Engineer: The target is a bacterial cupin type-1 domain-containing protein, with this sequence: MKEKELFAYQKDMKYVVNKTNGRHSTLIVTKDDMGAENFIVGTHTMDPGGGAPVHTHEKESEAMYFYEGTGIAIIGDKEYQITKDSVMLAPPGIPHAIRNTGNGPLRFVFIYNPPLPEHVSREEYYKRAKDKI

The starting design is a 67-residue minibinder: MLSGIEQHIDWAFDLANGDPEEIEEDVREARKVMEKYPKHRPAIEALFRKYARKYKKLGLAEIFRIR

Backbone model:
Amino acid sequence: MKEKELFAYQKDMKYVVNKTNGRHSTLIVTKDDMGAENFIVGTHTMDPGGGAPVHTHEKESEAMYFYEGTGIAIIGDKEYQITKDSVMLAPPGIPHAIRNTGNGPLRFVFIYNPPLPEHVSREEYYKRAKDKI
Amino acid sequence: MLSGIEQHIDWAFDLANGDPEEIEEDVREARKVMEKYPKHRPAIEALFRKYARKYKKLGLAEIFRIR
């Protein structure tokens, strides 16, 4: 068994791209890469006019911390303005969405607890991506 | 006039630009929204009819079938 890394630089990791939604994603902390059993940590960068369409996770909580840009979030059926240093939580069963309404990139850290089924490793996440960088 | 969540669904259907995988996922999620928030069902079903027409020539109208 390869020893798990406990420290890494995001600049050394591959990005997954969804060109339709203008999203650039990296999983950073995963079970297979770093030994995190109960959560994953990743980042998104969303181009202007892009985002994450409405979706619901049946078992997972998703927390997001926005460190750059502006936009609109939906949580349940309510709308919120995203600004730098905003935070949101999407509990299990609650629809949520993110839209970059600004002129620059919208960047945030995302955390799932527990991980989604596809969030096992960076390599598997990258291999399954429709578009790659 | 579309509410916030309804506007986001409209935006997502348009943004998908006829991509079958994105459309299928977006529609599946919109059905969950209608189930959880019945008050949004009339507007979301109207969006289904709008995009069934918009994407008919791409062979994607069936995805938007009202159940």

Where do they meet?

Analyst: The binder's first two helices lie across the target's Gly50 to Thr56, where a strand runs into a loop. Target Ile74, Pro95, Ala97 and Arg99 are nearby, with Asn18, Thr20 and Asn21 at one edge and Asp77 meeting the binder's third helix. All structures and binding effects here are model predictions, so experiments might disagree.

Engineer: Trp11, in the binder's first helix, rests against target Gly50 through Pro53 and Arg99. Does Trp11→Asp improve predicted binding?

Analyst: No, it weakens it, and no reliable bound arrangement emerges. Glycines leave backbone exposed for a broad, flat ring to cover, which a small, charged aspartate presumably cannot do. Trp11 stays.

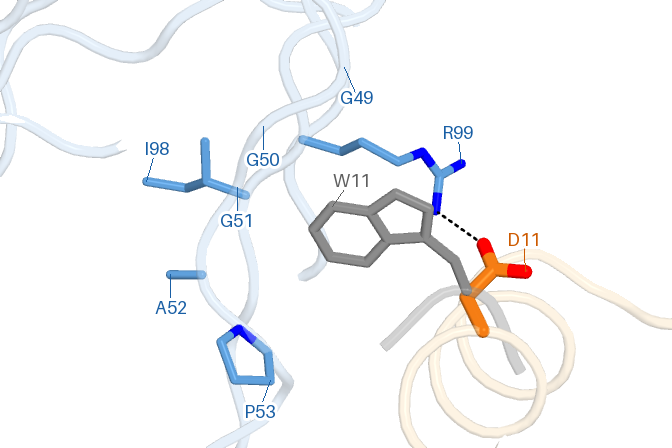
Trp11→Asp beside target Gly49 to Pro53 and Arg99, with the old side chain gray, the new one orange and target residues blue. Dashes in these pictures mark polar contacts in a single prediction; a bond that most other predictions lack is treated as absent in the text.

Engineer: Glu22, in the second helix, hydrogen-bonds to target Asn18 and Asn21 and touches Thr20. Weaker or stronger with Glu22→Tyr?

Analyst: Stronger, in the prediction. Tyrosine keeps a hydrogen bond to Asn18 and lies against both Asn18 and Thr20, while binder Glu21 gains a salt bridge to target Lys130. The ring probably covers this polar edge more fully. This becomes the parent sequence, the best so far, on which further mutations are made.

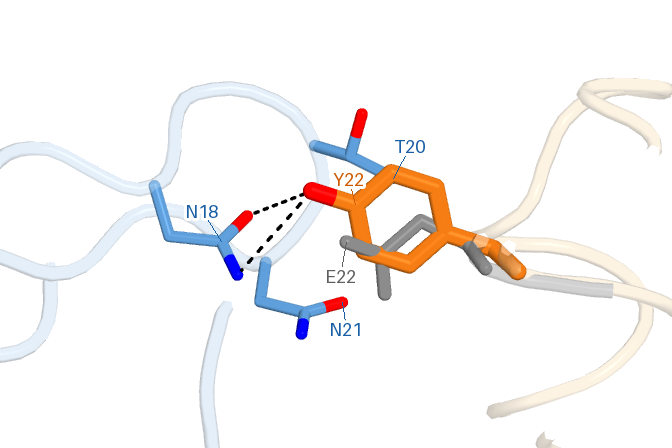
Glu22→Tyr with target Asn18, Thr20 and Asn21.

Engineer: Ala12, in the first helix, sits against target Pro53. What happens if we go with Ala12→Val?

Analyst: Predicted binding gets weaker. Valine still touches Pro53, but binder His8 and Trp11 lose hydrogen bonds to the target backbone. The branched side chain may nudge the helix away, so alanine stays.

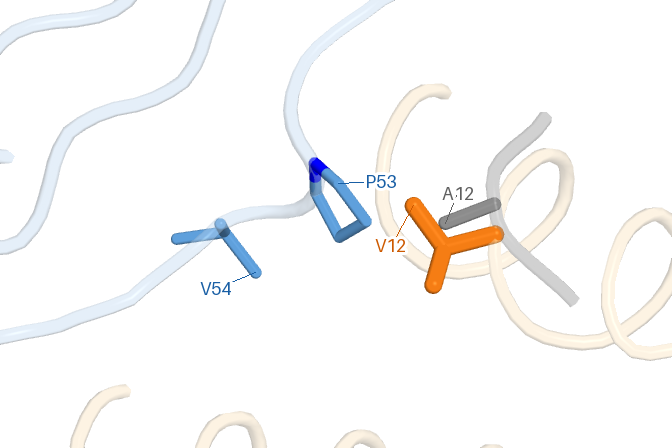
Ala12→Val with target Pro53 and Val54.

Engineer: Glu29, in the second helix, contacts target Val54 and His55 and hydrogen-bonds to the Thr56 backbone. Does Glu29→Leu make a better binder?

Analyst: No, a far worse one is predicted, with no dependable placement on the target. This stretch of loop offers a histidine and exposed backbone, which likely suit a carboxylate better than a hydrocarbon. The parent sequence stands.

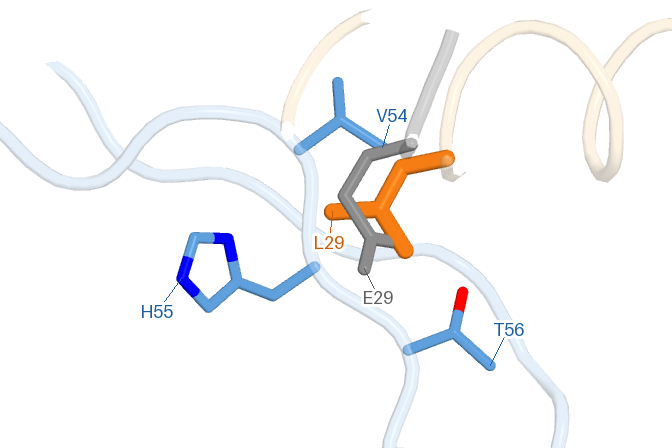
Glu29→Leu with target Val54, His55 and Thr56.

Engineer: In the first helix, Ile9 only grazes target Val54, and Ala16 only grazes Thr20. Weaker or stronger with Ile9→Leu/Ala16→Leu?

Analyst: Weaker, as modelled. Each leucine now packs against that neighbor, but binder Trp11, Ala12 and Leu15 lose contact with target Ala52, Pro53 and Asn21, respectively. The new packing seems to come at the expense of the old, though neither mutation can be blamed individually. Both are dropped.

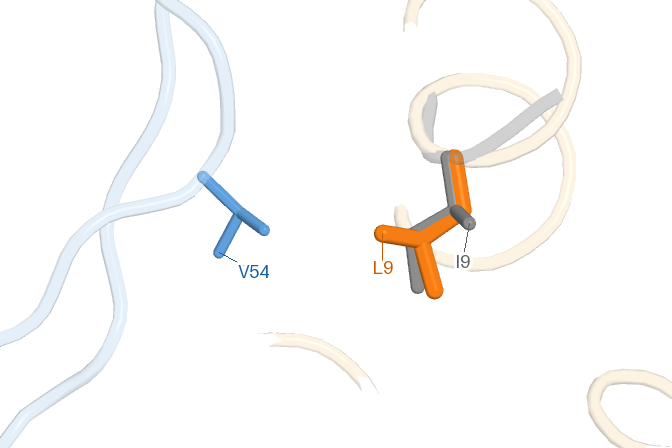
Ile9→Leu with target Val54.

Engineer: Tyr22 lies on target Asn18 and Thr20, hydrogen-bonding to Asn18. What does Tyr22→Asn do?

Analyst: Computed binding weakens. Asparagine loses Asn18 and scarcely reaches Thr20. Being polar is apparently not enough without the reach and surface of a ring, so tyrosine stays.

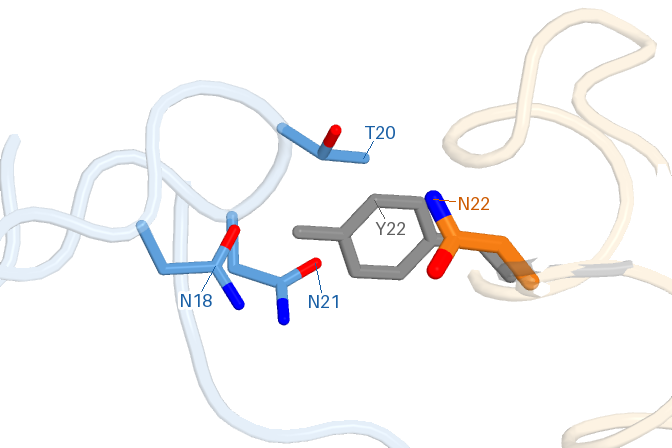
Tyr22→Asn with target Asn18, Thr20 and Asn21.

Engineer: His8, in the first helix, hydrogen-bonds to the backbone of target Ala52 and Val54, and touches Pro53, Val54, Ile74 and Ala97. Is His8→Asn an improvement?

Analyst: Yes, the prediction says so. Asparagine retains the Pro53 contact and the bond to Val54, and binder Ile5 and Ile9 now settle against Val54 too. A compact amide may satisfy the backbone while letting the helix sit closer. Asn8 joins the parent sequence.

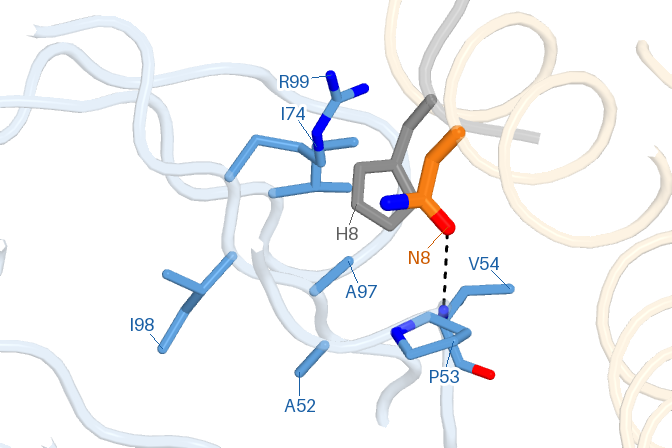
His8→Asn with target Ala52 to Val54, Ile74 and Ala97 to Arg99.

Engineer: Starting from that Asn8, which touches target Pro53 and bonds to the Val54 backbone, is Asn8→Trp weaker or stronger?

Analyst: Much weaker, by prediction. Tryptophan reaches target Ile72, Ile74 and Ala97 to Arg99, but gives up the backbone bond, and binder Ile5 and Ile9 come off Val54. Its bulk probably props the helix away from the loop. We keep asparagine.

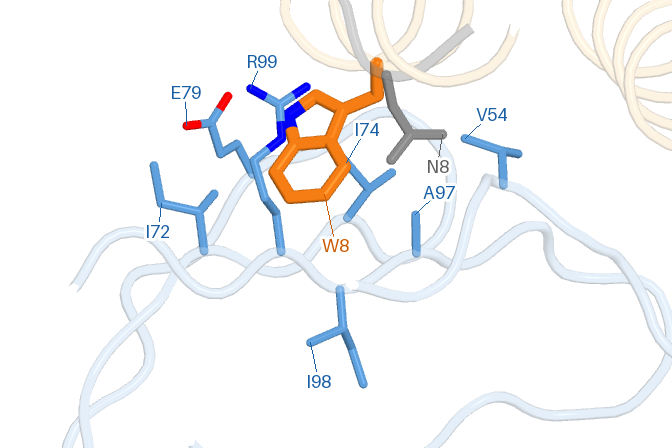
Asn8→Trp with target Val54, Ile72, Ile74, Glu79 and Ala97 to Arg99.

Engineer: Glu29 now hydrogen-bonds to target His55 as well as the Thr56 backbone. What happens with Glu29→Phe?

Analyst: Predicted binding falls sharply. The ring rests on His55 and Thr56 but can make neither hydrogen bond. As with leucine, a nonpolar group seems a poor match for this polar spot, and glutamate stays.

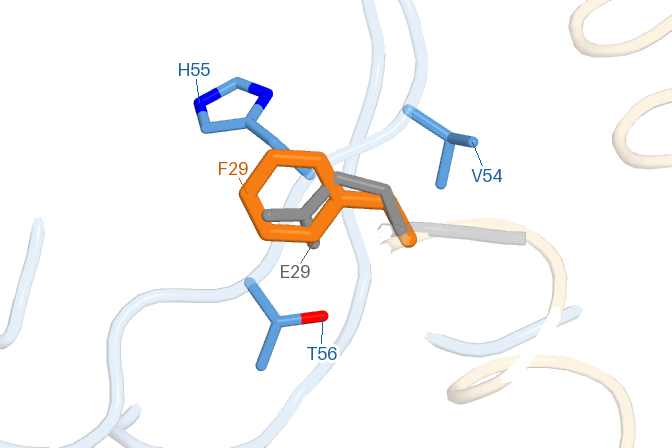
Glu29→Phe with target Val54, His55 and Thr56.

Engineer: Ala12 still sits on target Pro53. With Asn8 in place, does Ala12→Val give a better binder?

Analyst: No, a much worse one in the model. Valine shifts onto target Val54, making a backbone-to-backbone hydrogen bond, while binder Trp11 loses Ala52 and Pro53, and Leu15 loses Asn21. That suggests the helix moves to accommodate the bulk. The parent sequence is unchanged.

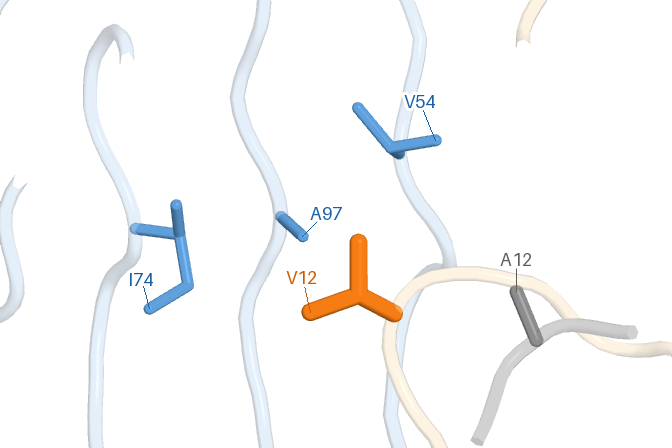
Ala12→Val with target Val54, Ile74 and Ala97, the old binder overlaid on the new pose.

Engineer: In the second helix, Lys32 forms a salt bridge with target Glu58, and Val33 touches Val54 and Pro95. Weaker or stronger with Lys32→Leu/Val33→Leu?

Analyst: Far weaker, as computed. Leu32 has no lasting contact, and Leu33 meets the same partners as valine. Binder Ile5 and Ile9 lose target Val54, and Asn8 loses Pro53. Crowding at 33 or the missing charge at 32 could be responsible; this candidate cannot separate them, and neither is kept.

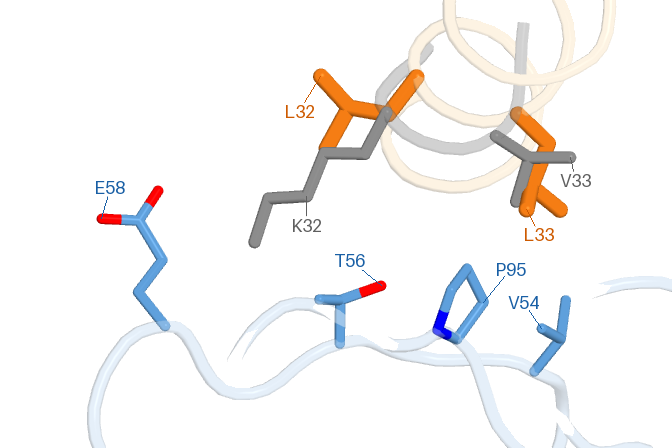
Lys32→Leu/Val33→Leu with target Val54, Thr56, Glu58 and Pro95.

Engineer: Asp26, also in the second helix, just brushes target Pro53. What comes of Asp26→Gly?

Analyst: Nothing really; predicted binding is roughly unchanged. Glycine makes no consistent contact, and the aspartate was probably contributing little. With no gain, the parent sequence keeps Asp26.

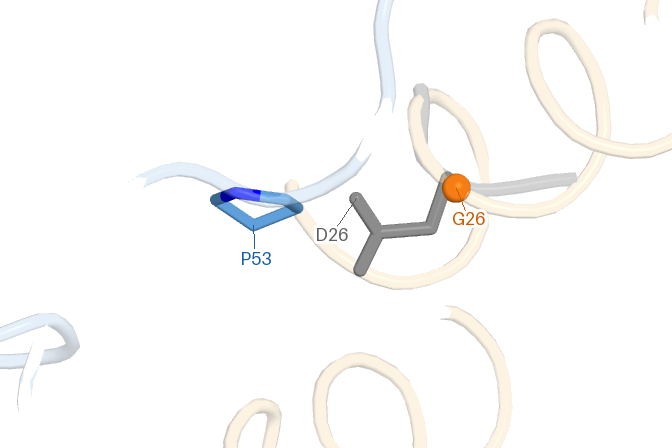
Asp26→Gly with target Pro53.

Engineer: In the first helix, Ile5 touches target Val54, Ile74 and Asp77, and Leu15 touches Thr20 and Asn21. Does Ile5→Leu/Leu15→Arg bind better?

Analyst: Yes, it is predicted to. Leu5 keeps the same partners, while Arg15 lies along Thr20 and hydrogen-bonds to Asn21. The binder's Gly4 backbone gains a bond to target Glu79, and Trp11 one to the Gly49 backbone, although the Lys32 salt bridge goes. Arginine plausibly suits the polar edge, and leucine may fit its patch better, but the credit belongs to the pair. Both enter the parent sequence.

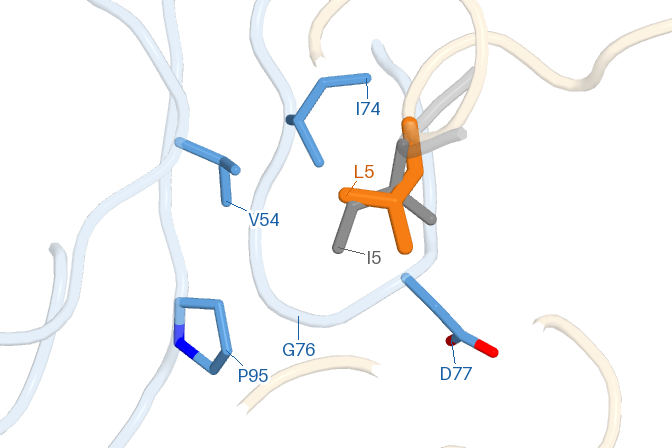
Ile5→Leu with target Val54, Ile74, Gly76, Asp77 and Pro95.

Engineer: Ala12 now hardly meets target Pro53, and Tyr22 rests on Thr20 and Lys132. Weaker or stronger with Ala12→Leu/Tyr22→His?

Analyst: Much weaker, in the prediction. Leu12 presses on Pro53, and His22 keeps only Thr20. Binder Asn8 loses Pro53 and Ile9 loses Val54. The valine results make crowding at 12 a suspect, though this pair alone cannot establish it. Neither is carried forward.

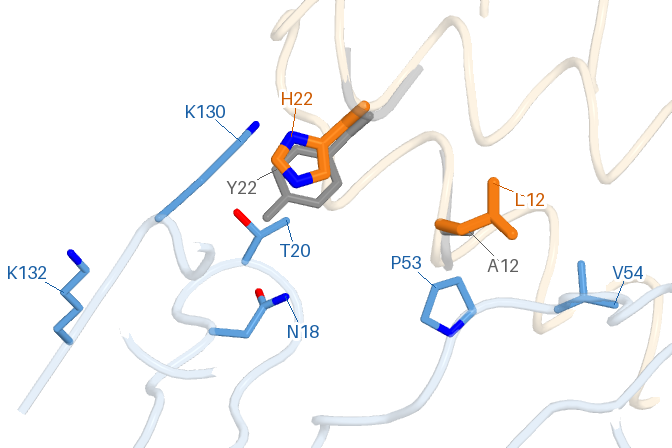
Ala12→Leu/Tyr22→His with target Asn18, Thr20, Pro53, Val54, Lys130 and Lys132.

Engineer: Glu29 lies against target His55 and bonds to the Thr56 backbone. What happens if we go with Glu29→Asp?

Analyst: Modelled binding stays about the same. Aspartate touches Val54 and His55 without bonding to Thr56, so the acidic character may matter more than that particular bond. The parent sequence retains glutamate.

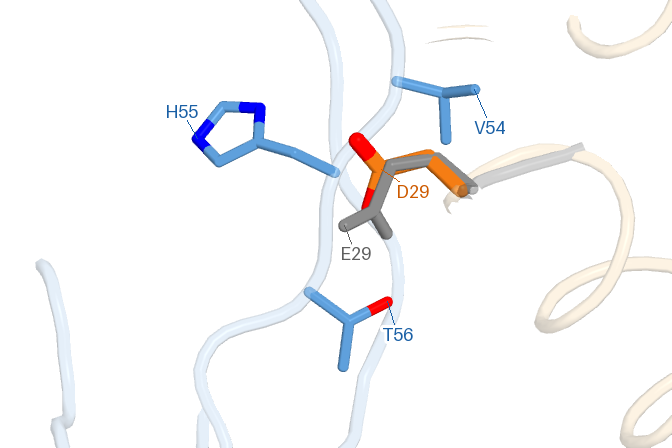
Glu29→Asp with target Val54, His55 and Thr56.

Engineer: Asn8 currently bonds to the backbone of target Ala52 and Val54 and touches Pro53 and Ala97. Does Asn8→Asp improve the binder?

Analyst: No, it is predicted to be worse. Aspartate holds on to Pro53 and the Val54 bond, but loses Ala97 and the Ala52 bond. An amide can both donate and accept hydrogen bonds, whereas a carboxylate only accepts and is costly to bury, which likely explains the difference. Asn8 stays.

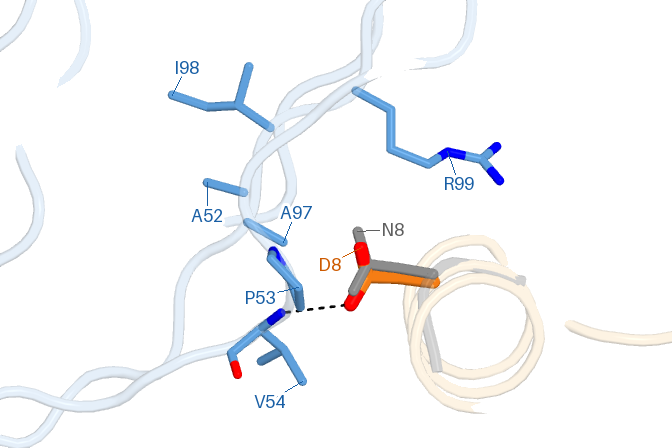
Asn8→Asp with target Ala52 to Val54 and Ala97 to Arg99.

Engineer: Take Tyr22 again, on target Thr20 and Lys132. Weaker or stronger with Tyr22→His alone?

Analyst: Neither; the prediction is about level. Histidine loses Lys132 but still covers Thr20, so a smaller ring seems sufficient. That points to Leu12 as the main problem in the earlier pair. Tyrosine remains in the parent sequence.

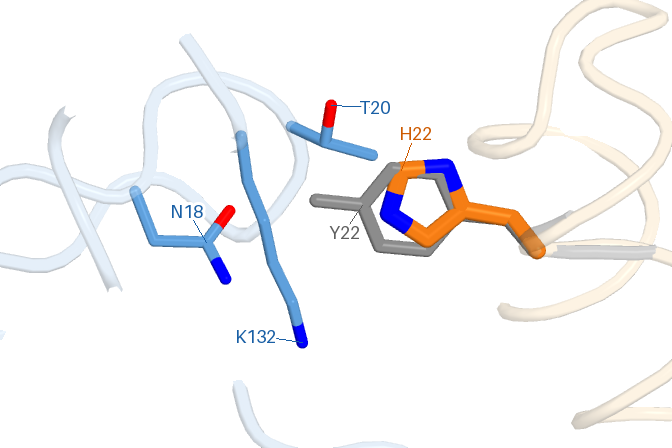
Tyr22→His with target Asn18, Thr20 and Lys132.

Engineer: Glu29 still meets target His55 and the Thr56 backbone. What does Glu29→Leu do in this parent sequence?

Analyst: Expected binding gets weaker. Leucine touches His55 without any hydrogen bond, while binder Asn8 loses target Ala97 and Val33 loses Pro95. Since aspartate manages without the Thr56 bond, the likelier cost is replacing an acid with a nonpolar group. Glutamate stays.

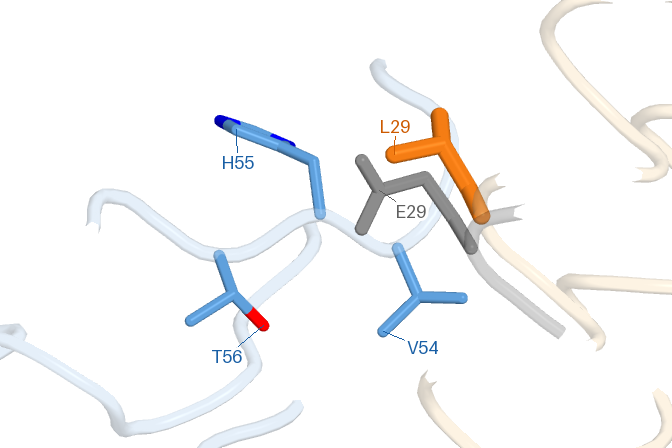
Glu29→Leu with target Val54, His55 and Thr56.

Engineer: Which design comes out best overall?

Analyst: The one carrying Ile5→Leu/His8→Asn/Leu15→Arg/Glu22→Tyr, which is predicted to bind far better than the start, with a confidently modelled interface: MLSGLEQNIDWAFDRANGDPEYIEEDVREARKVMEKYPKHRPAIEALFRKYARKYKKLGLAEIFRIR

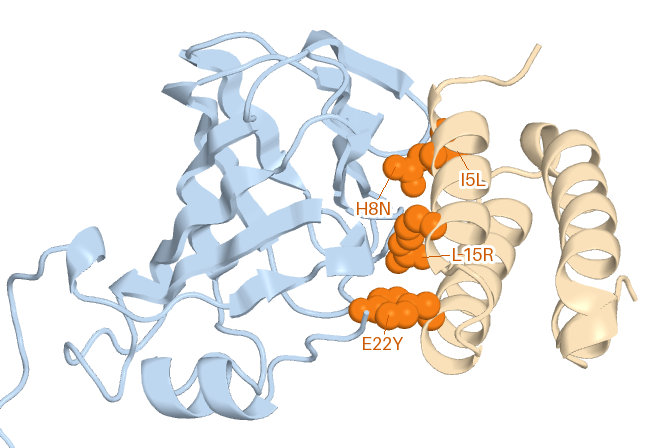
The whole final complex, with the target pale blue, the binder pale orange and side chains that differ from the start as orange spheres.

Engineer: So what does this target want from a binder?

Analyst: The predictions favor a first helix seated closely on the target's Gly49 to Val54. That means a broad ring at binder position 11, a compact neutral amide at 8 to pair with the backbone, and a small residue at 12. Leu5 and Ile9 supply nonpolar packing on target Val54, and Arg15 bonds to Asn21, though Leu5 and Arg15 are supported only as a pair.

On the second helix, they favor a ring at 22, tyrosine or histidine, over target Thr20, and an acid at 29 beside His55. Position 26 appears to matter little. Binder Val33, Lys36 and Tyr37 cover target Pro95, and Lys39 and His40 engage Asp77, but no candidate probes these individually.

The things to avoid are bulk at 8 or 12, aspartate at 8 or 11, a short amide at 22 and nonpolar side chains at 29. In these predictions, a larger side chain that gains contacts of its own often loses overall when its neighbors lose theirs.